# Side-chain swaps in a minibinder against bacterial lumazine synthase

The target, bacterial 6,7-dimethyl-8-ribityllumazine synthase: MNQSSTNQHDFNPANKRIAILHAAWHEDIVMNCVNAFTEELSARGYTKDLIDLISVPGAYEIPLQAKLLAKSGQYAAIAGTALVVDGGIYRHDFVAQTVCSALMQVQLETEIPVVTAVLTPHNFHEHDEHKNYFSRHFVKKGAELANACDQAIRLTKSAKKLA

The starting design, a 90-residue minibinder: SARLAHLFIAFMNNILNNGLDPGAAAAGLQEFYEAAKSAVGSPEGRDFAQAAFDVMREAVRQSEEDAPPDPEGERALRRALREVEDLINQ

Structure prediction before any mutation:
């Protein structure tokens, strides 16, 4: 049984501060993820006032901001979300890979969990049907992101105690 | 361990951002397997590895219908899942 001084025994989601970084491009779609993320974390016992919503200009700004927030010592986890499209021929998947790689480095350097939902559809068209599909898809991603965030916080706290 | 937690986060971020790529998921699980070998030597480490693996396995299951066809990757993924499960349950 977990009668030792593990983080799982003392874990209280209500006092954990979380940041979610969201890109300003396609805000009407991306905010569906942010809202679902916030609601799902609240359902898991996190305090909404401790979930900081931080707008950034685009996906490339997420890694630097995540590093600064993680190094601040104020956050149990950092989340990031964006919809990366271009007229784009072939460059948007390079952007997403670069962002994801940079965020892995932030995690390793700071030991603060960083979870992301940065989507790069190849065939995004600004038809109402595509916007509606991605709006619904981002709601689903927000709930999944919250689950990953919650589990990452719990596992990271447990791992530090075991080490 | 800290290594297992970081591998878990990397695995989950890959699925969240890219959907399921069976070959990539298999490789991630193999890295998780190697890191888990020492963790399962204690009850606490075994519980940790089990908790992380349960979430990873469910993410794979939920994403399988949207995965591109990849018979070799799918075989590798099933093998990796079984290997991690066997390690934890030993």
């Amino acid at each position: 049984m977990n009668q030792s001084s593990t983080n799982q025994h003392d874990f209280n989601p209500a006092n954990k501060r979380i940041a979610i970084l969201h890109a300003a491009w396609h805000e009407d779609i991306v905010m569906n993820c942010v809202n679902a993320f916030t609601e799902e974390l609240s359902a898991r016992g996190y305090t909404k006032d401790l979930i900081d919503l931080i707008s950034v200009p685009g996906a490339y700004e997420i890694p630097l901001q995540a590093k600064l927030l993680a190094k601040s010592g104020q956050y149990a986890a950092i989340a990031g979300t964006a919809l990366v499209v271009d007229g784009g021929i072939y460059r948007h998947d390079f952007v997403a890979q670069t962002v994801c790689s940079a965020l892995m480095q932030v995690q390793l350097e700071t030991e603060i969990p960083v979870v992301t939902a940065v989507l790069t559809p190849h065939n995004f068209h600004e038809h109402d049907e595509h916007k509606n599909y991605f709006s619904r898809h981002f709601v689903k991603k927000g709930a999944e992101l919250a689950n990953a965030c919650d589990q990452a916080i719990r596992l990271t706290k447990s791992a530090k105690k075991l080490a | 361990s800290a290594r297992l937690a970081h591998l878990f986060i990397a695995f989950m971020n890959n699925i969240l951002n890219n959907g399921l790529d069976p070959g990539a998921a298999a490789a991630g699980l193999q890295e998780f397997y190697e890191a888990a070998k020492s963790a399962v030597g204690s009850p606490e480490g075994r519980d940790f590895a089990q908790a992380a693996f349960d979430v990873m396995r469910e993410a794979v299951r939920q994403s399988e219908e949207d995965a591109p066809p990849d018979p070799e990757g799918e075989r590798a993924l099933r093998r990796a899942l079984r290997e991690v499960e066997d390690l934890i349950n030993q």

The site comprised a target strand, Val114 to Leu119, and neighboring helices carrying Cys100 to Leu108 and Lys140 to Leu162. Binder helix 1 met the strand through Asn13 and Asn17, while its Phe8, Ile9 and Leu16 lay against the surrounding surface. Binder helix 3 covered the target's Gln151, Leu155, Ser158 and Ala159.

All structures and binding outcomes here were computed, not measured at the bench. Each mutant was made from, and compared with, the best design up to that point, called the working design.

## F8Y/N13L

The binder with F8Y/N13L was a far weaker predicted hit than the starting design. Binder Phe8 had rested against target Gln151, Ala152 and Leu155, while Asn13 hydrogen-bonded to the backbone of target Val114 and Thr116. The mutant could not be placed reliably. A leucine side chain cannot make those bonds, a plausible cause, although the added tyrosine hydroxyl may also have mattered.

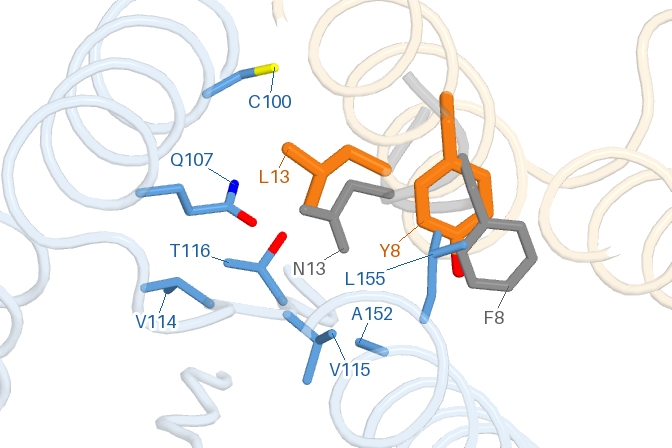
N13L and F8Y near target Val114, Thr116 and Leu155, with old side chains gray, new ones orange and target residues blue. In every panel, a dashed line is a polar contact in that particular model; the text counts only contacts that most of the models share.

## L16K/N17Y

The takeaway for L16K/N17Y was that predicted binding deteriorated sharply. Binder Leu16 had touched target Glu144 and Leu145, and Asn17 had hydrogen-bonded to target Thr116 and the backbone of Ala117 and Val118. No trustworthy pose emerged. Either a charge in a nonpolar contact or a bulky ring against the strand could have been responsible.

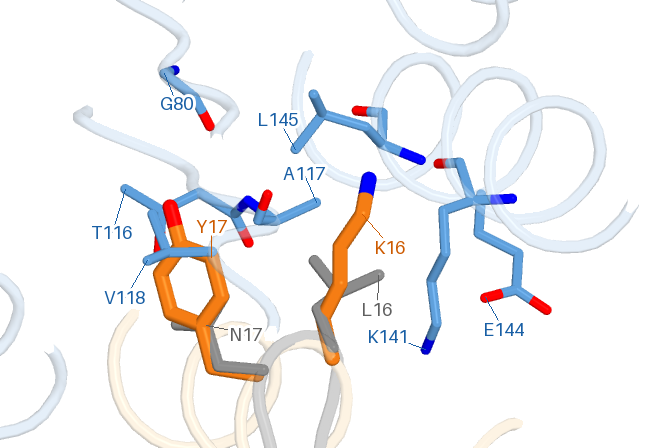
N17Y and L16K, laid onto the earlier design's pose, near target Thr116, Val118 and Leu145.

## A2M/L16I

The A2M/L16I form was predicted to grip the target far more tightly. Binder Ala2 had only grazed target Ala159, whereas Met2 reached target Glu111, Thr156 and Ala159. Further along helix 1, Ile16 kept leucine's contacts, including a backbone hydrogen bond to target Lys141, and added target Ala117. Methionine's length and isoleucine's branching may each have filled spare room, but their effects were not separated. This mutant became the working design.

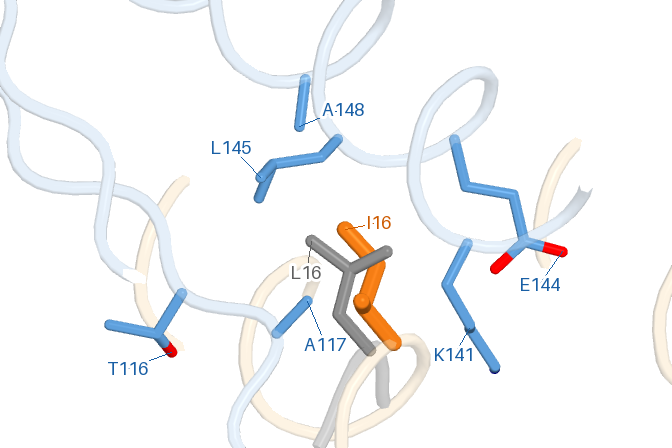
L16I among target Ala117, Lys141, Glu144 and Leu145.

## N17M/D54T

With N17M/D54T, the binder was a weaker predicted hit than the working design. Binder Met17 touched target Cys100 but gave up asparagine's hydrogen bonds to the strand. Position 54, on helix 3, had no lasting target contact before or after, so the missing amide was the likelier cause.

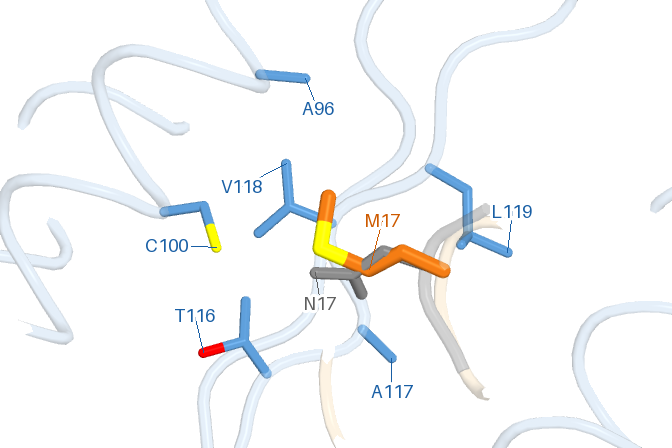
N17M beside target Cys100, Thr116, Ala117 and Val118.

## M12W/N13Q

For M12W/N13Q, computed binding deteriorated greatly. Binder Trp12 kept methionine's contact with target Ala148 and added Glu144, and binder Gln13 still bonded to the strand backbone. Nearby, however, binder Ile16 lost target Leu145, and binder Asn17 lost its bond to target Ala117. One or both larger side chains may have nudged helix 1 out of its seat.

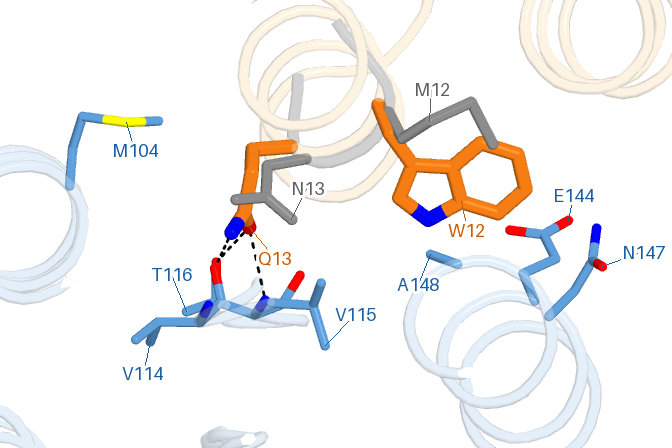
N13Q and M12W with target Val114, Thr116, Glu144 and Ala148.

## A52L/D66E

The A52L/D66E form was expected to hold the target less tightly. On binder helix 3, Leu52 touched target Leu155 as alanine had, and Glu66 preserved the salt bridge to target Lys140. Binder Phe8 slipped off target Ala152, but the contacts offered no clear explanation.

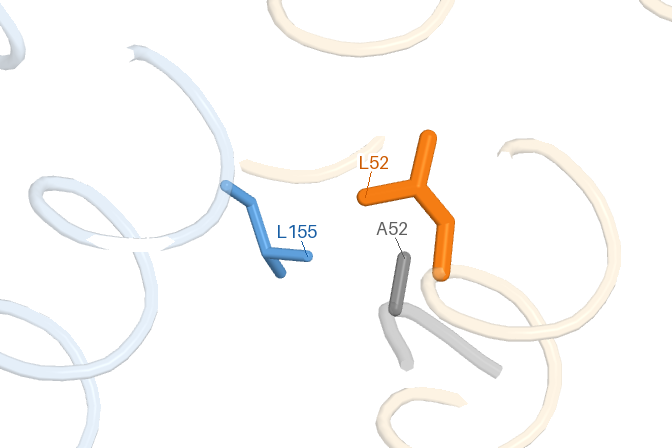
A52L next to target Leu155.

## I9M

The binder carrying I9M was modelled as a weaker hit. Binder Met9 met the same target residues as isoleucine: Gln107, Pro113 and Ala152. Elsewhere, binder Asn17 gained strand contacts and Glu44 lost target Leu162. This lone swap suggested that a compact, branched side chain fitted better than a long, flexible one.

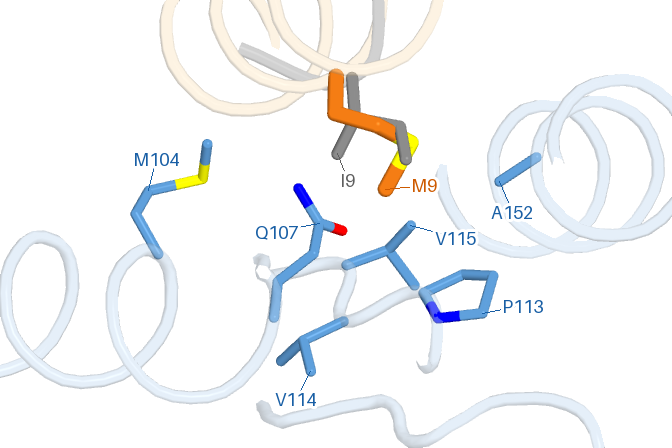
I9M among target Gln107, Pro113 and Ala152.

## N13L/I16A

The takeaway for N13L/I16A was a steep fall in predicted binding. The mutant had no dependable placement on the target. Leucine removed the binder amide that had bonded to the strand, and alanine removed most of the side chain that had covered target Ala117, Glu144 and Leu145. Both losses could have contributed.

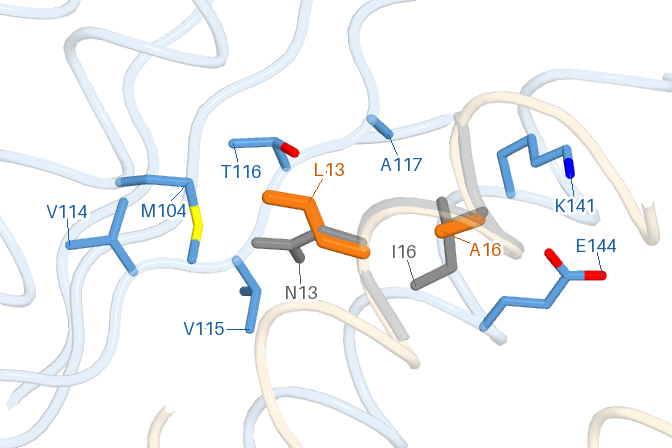
N13L and I16A, superimposed on the earlier design's pose, near target Val114, Thr116 and Ala117.

## I9L/D47E

The I9L/D47E form had a looser predicted grip. Binder Leu9 still met target Gln107, Pro113 and Ala152, and position 47 on helix 3 made no consistent contact with either side chain. The contacts left the decline unexplained, though it was compatible with a preference for isoleucine's shape.

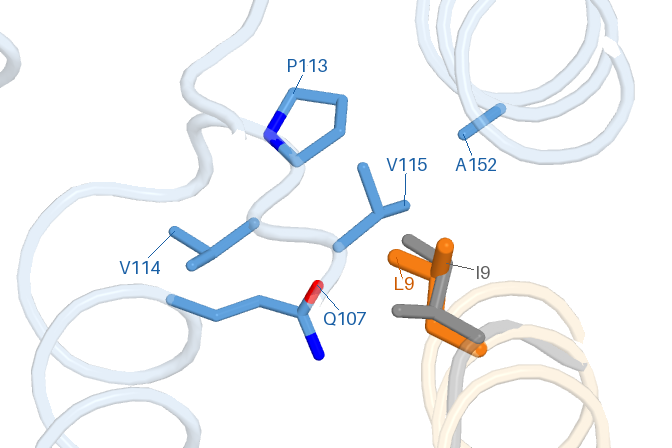
I9L with target Gln107, Pro113 and Ala152.

## I9K

The binder with I9K was a much weaker predicted hit. Binder Ile9 had nestled among target Gln107, Pro113 and Ala152, but with lysine the pose became uncertain. This largely nonpolar spot probably offered nothing to repay the cost of stripping water from a charge.

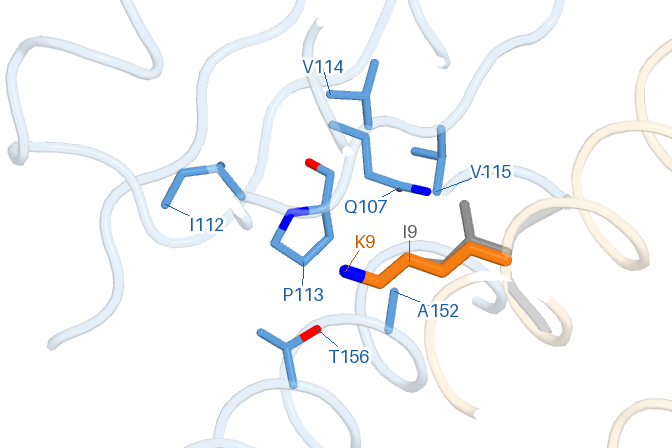
I9K, laid onto the earlier design's pose, near target Gln107, Pro113 and Ala152.

## A5L

For A5L, predicted binding improved greatly. Ala5, on binder helix 1, had scarcely reached target Leu155 and Thr156, whereas leucine settled against both. Binder Asn13 and Asn17 also gained packing against target Thr116 and Val118, respectively. The larger nonpolar side chain probably closed a gap between the helices. Leu5 joined Met2 and Ile16 in the working design.

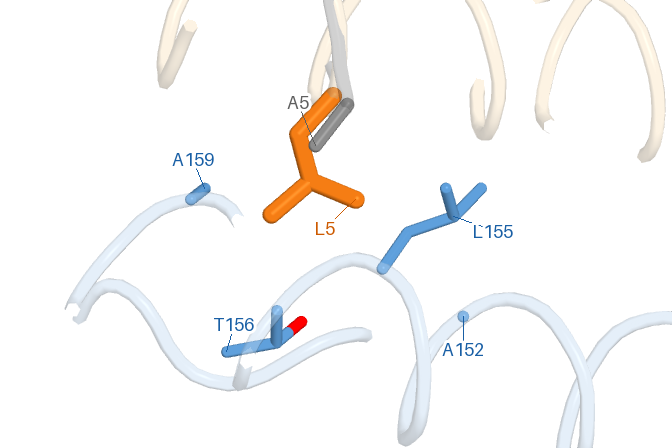
A5L facing target Leu155, Thr156 and Ala159.

## S1F/N13M

The S1F/N13M form was predicted to grip far less tightly. At the binder's tip, Phe1 touched target Ala159 and Leu162 just as serine had. Binder Met13 still lay against target Val115 and Thr116 but made no backbone hydrogen bonds, and other losses included the bond from binder His6 to target Gln107. Packing alone seemed a poor substitute for the amide, although N13M was not isolated.

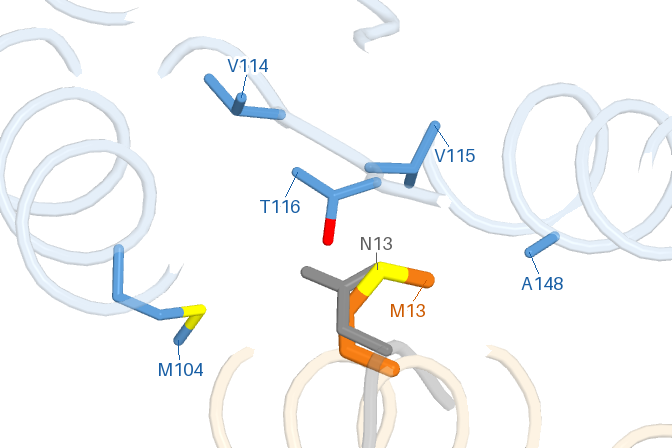
N13M alongside target Val114, Val115 and Thr116.

## I9M/I16V

With I9M/I16V, the binder was a far weaker computed hit. Binder Met9 retained isoleucine's partners, but the shorter Val16 no longer reached target Leu145. Binder His6, Phe8 and Asn13 also lost contacts. I9M alone had cost less in an earlier working design, which suggested that valine added to the penalty.

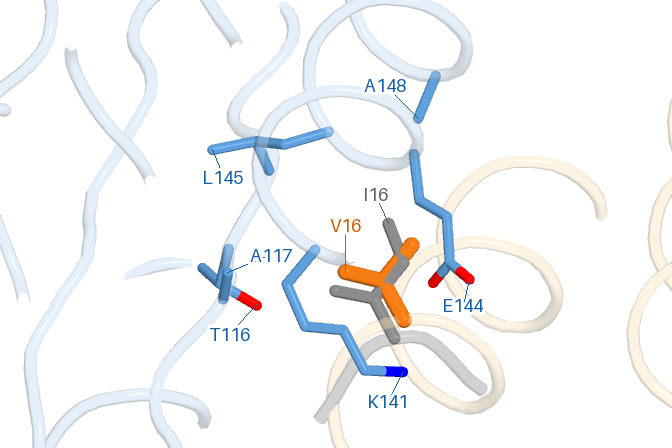
I16V near target Ala117, Glu144 and Leu145.

## L5A/N13V

The takeaway for L5A/N13V was that modelled binding deteriorated severely. Returning binder position 5 to alanine gave up target Thr156 and undid a favorable swap. Binder Val13 kept only a contact with target Val115, having no polar group to offer the strand backbone. Both swaps probably hurt.

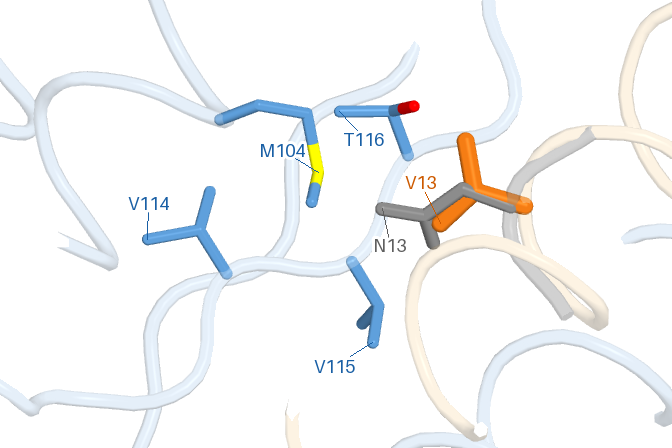
N13V beside target Val114, Val115 and Thr116.

## I16V/N17H

The I16V/N17H form was expected to grip much more loosely. Binder Val16 again fell short of target Leu145. Binder His17 kept the backbone bond to target Val118 but lost those to target Thr116 and Ala117. A polar ring apparently could not reproduce the amide's geometry, though its share of the decline remained unknown.

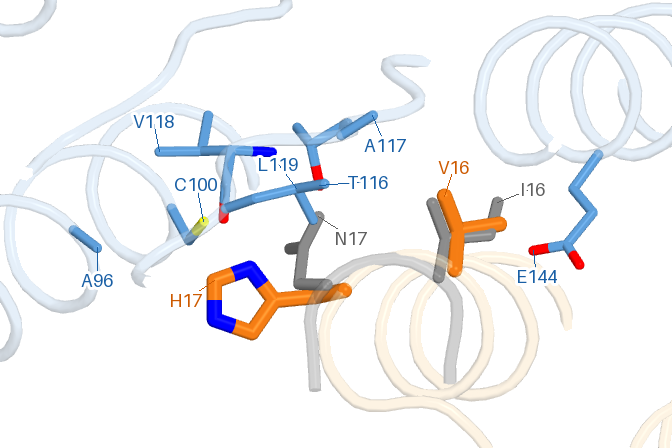
I16V and N17H with target Thr116, Ala117, Val118 and Glu144.

## A51E/A59W

The binder with A51E/A59W was a stronger predicted hit. Both alanines, on helix 3, had made little or no target contact. Binder Glu51 now lay against target Leu155 and hydrogen-bonded to Ser158, while binder Trp59 spread over target Glu144, Asn147 and Ala148.

Binder Met12 gained target Gln151, but Phe8 lost target Ala152, and Asn17 lost its bond to target Ala117 and its packing against Val118. The wider footprint presumably outweighed these losses, though neither swap could be credited alone. Both entered the working design.

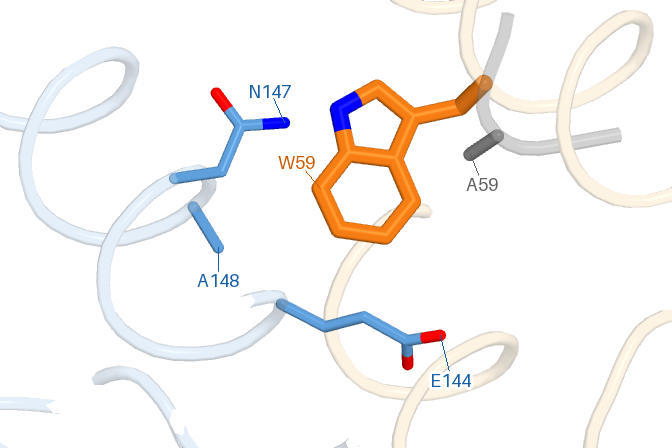
A59W next to target Glu144, Asn147 and Ala148.

## F48I/E51D

For F48I/E51D, predicted binding held roughly steady. Binder Ile48 covered target Leu155, Ser158, Ala159 and Leu162, as phenylalanine had. The shorter Asp51 lost the bond to target Ser158 and only brushed Leu155. Unless the swaps offset each other, neither the aromatic ring nor that bond was essential. The working design stayed unchanged.

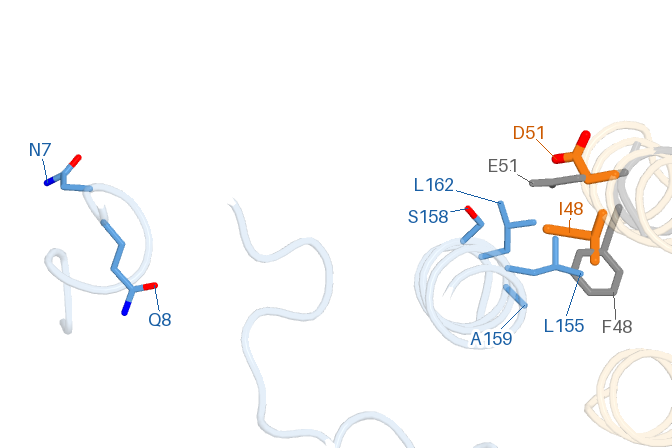
F48I and E51D near target Leu155, Ser158, Ala159 and Leu162.

## The resulting design

The best design overall carried A2M/A5L/L16I/A51E/A59W and was predicted to bind far better than the start, with a confidently modelled interface.

Its sequence: SMRLLHLFIAFMNNIINNGLDPGAAAAGLQEFYEAAKSAVGSPEGRDFAQEAFDVMREWVRQSEEDAPPDPEGERALRRALREVEDLINQ

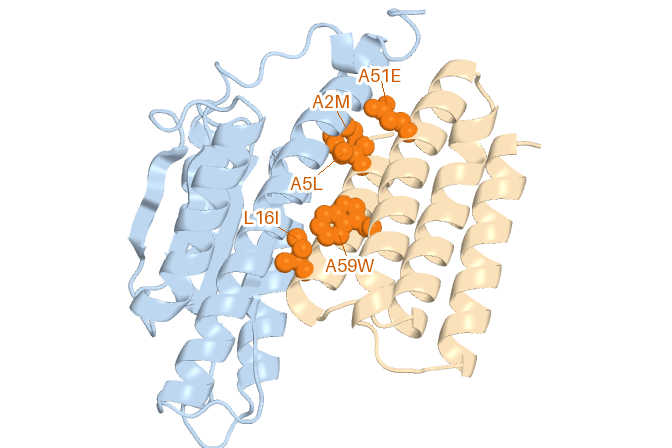
The whole final complex, with the target pale blue, the binder pale orange and side chains that differ from the start as orange spheres.

## What this target wants from a binder

The predictions favored a helix 1 that presented small amides to the target strand: binder Asn13 to the backbone of target Val114 and Thr116, and binder Asn17 to target Thr116 and Val118. Every mutant replacing either fared worse, although each also carried a second swap.

Around that polar center, they favored closely fitted nonpolar side chains. The clearest cases were binder Leu5 against target Leu155 and Thr156, and binder Ile9 between target Pro113 and Ala152. Binder Met2 and Ile16 were favored as a pair. On helix 3, so were Glu51 and Trp59, although position 51 appeared tolerant, and position 48 seemed to accept either phenylalanine or isoleucine.

The predictions argued most strongly against lysine at binder position 9 and against replacing Asn13, even with glutamine. They also disfavored methionine at position 9 and, in paired swaps, leucine at 9, a shorter or charged side chain at 16, and the combination A52L/D66E.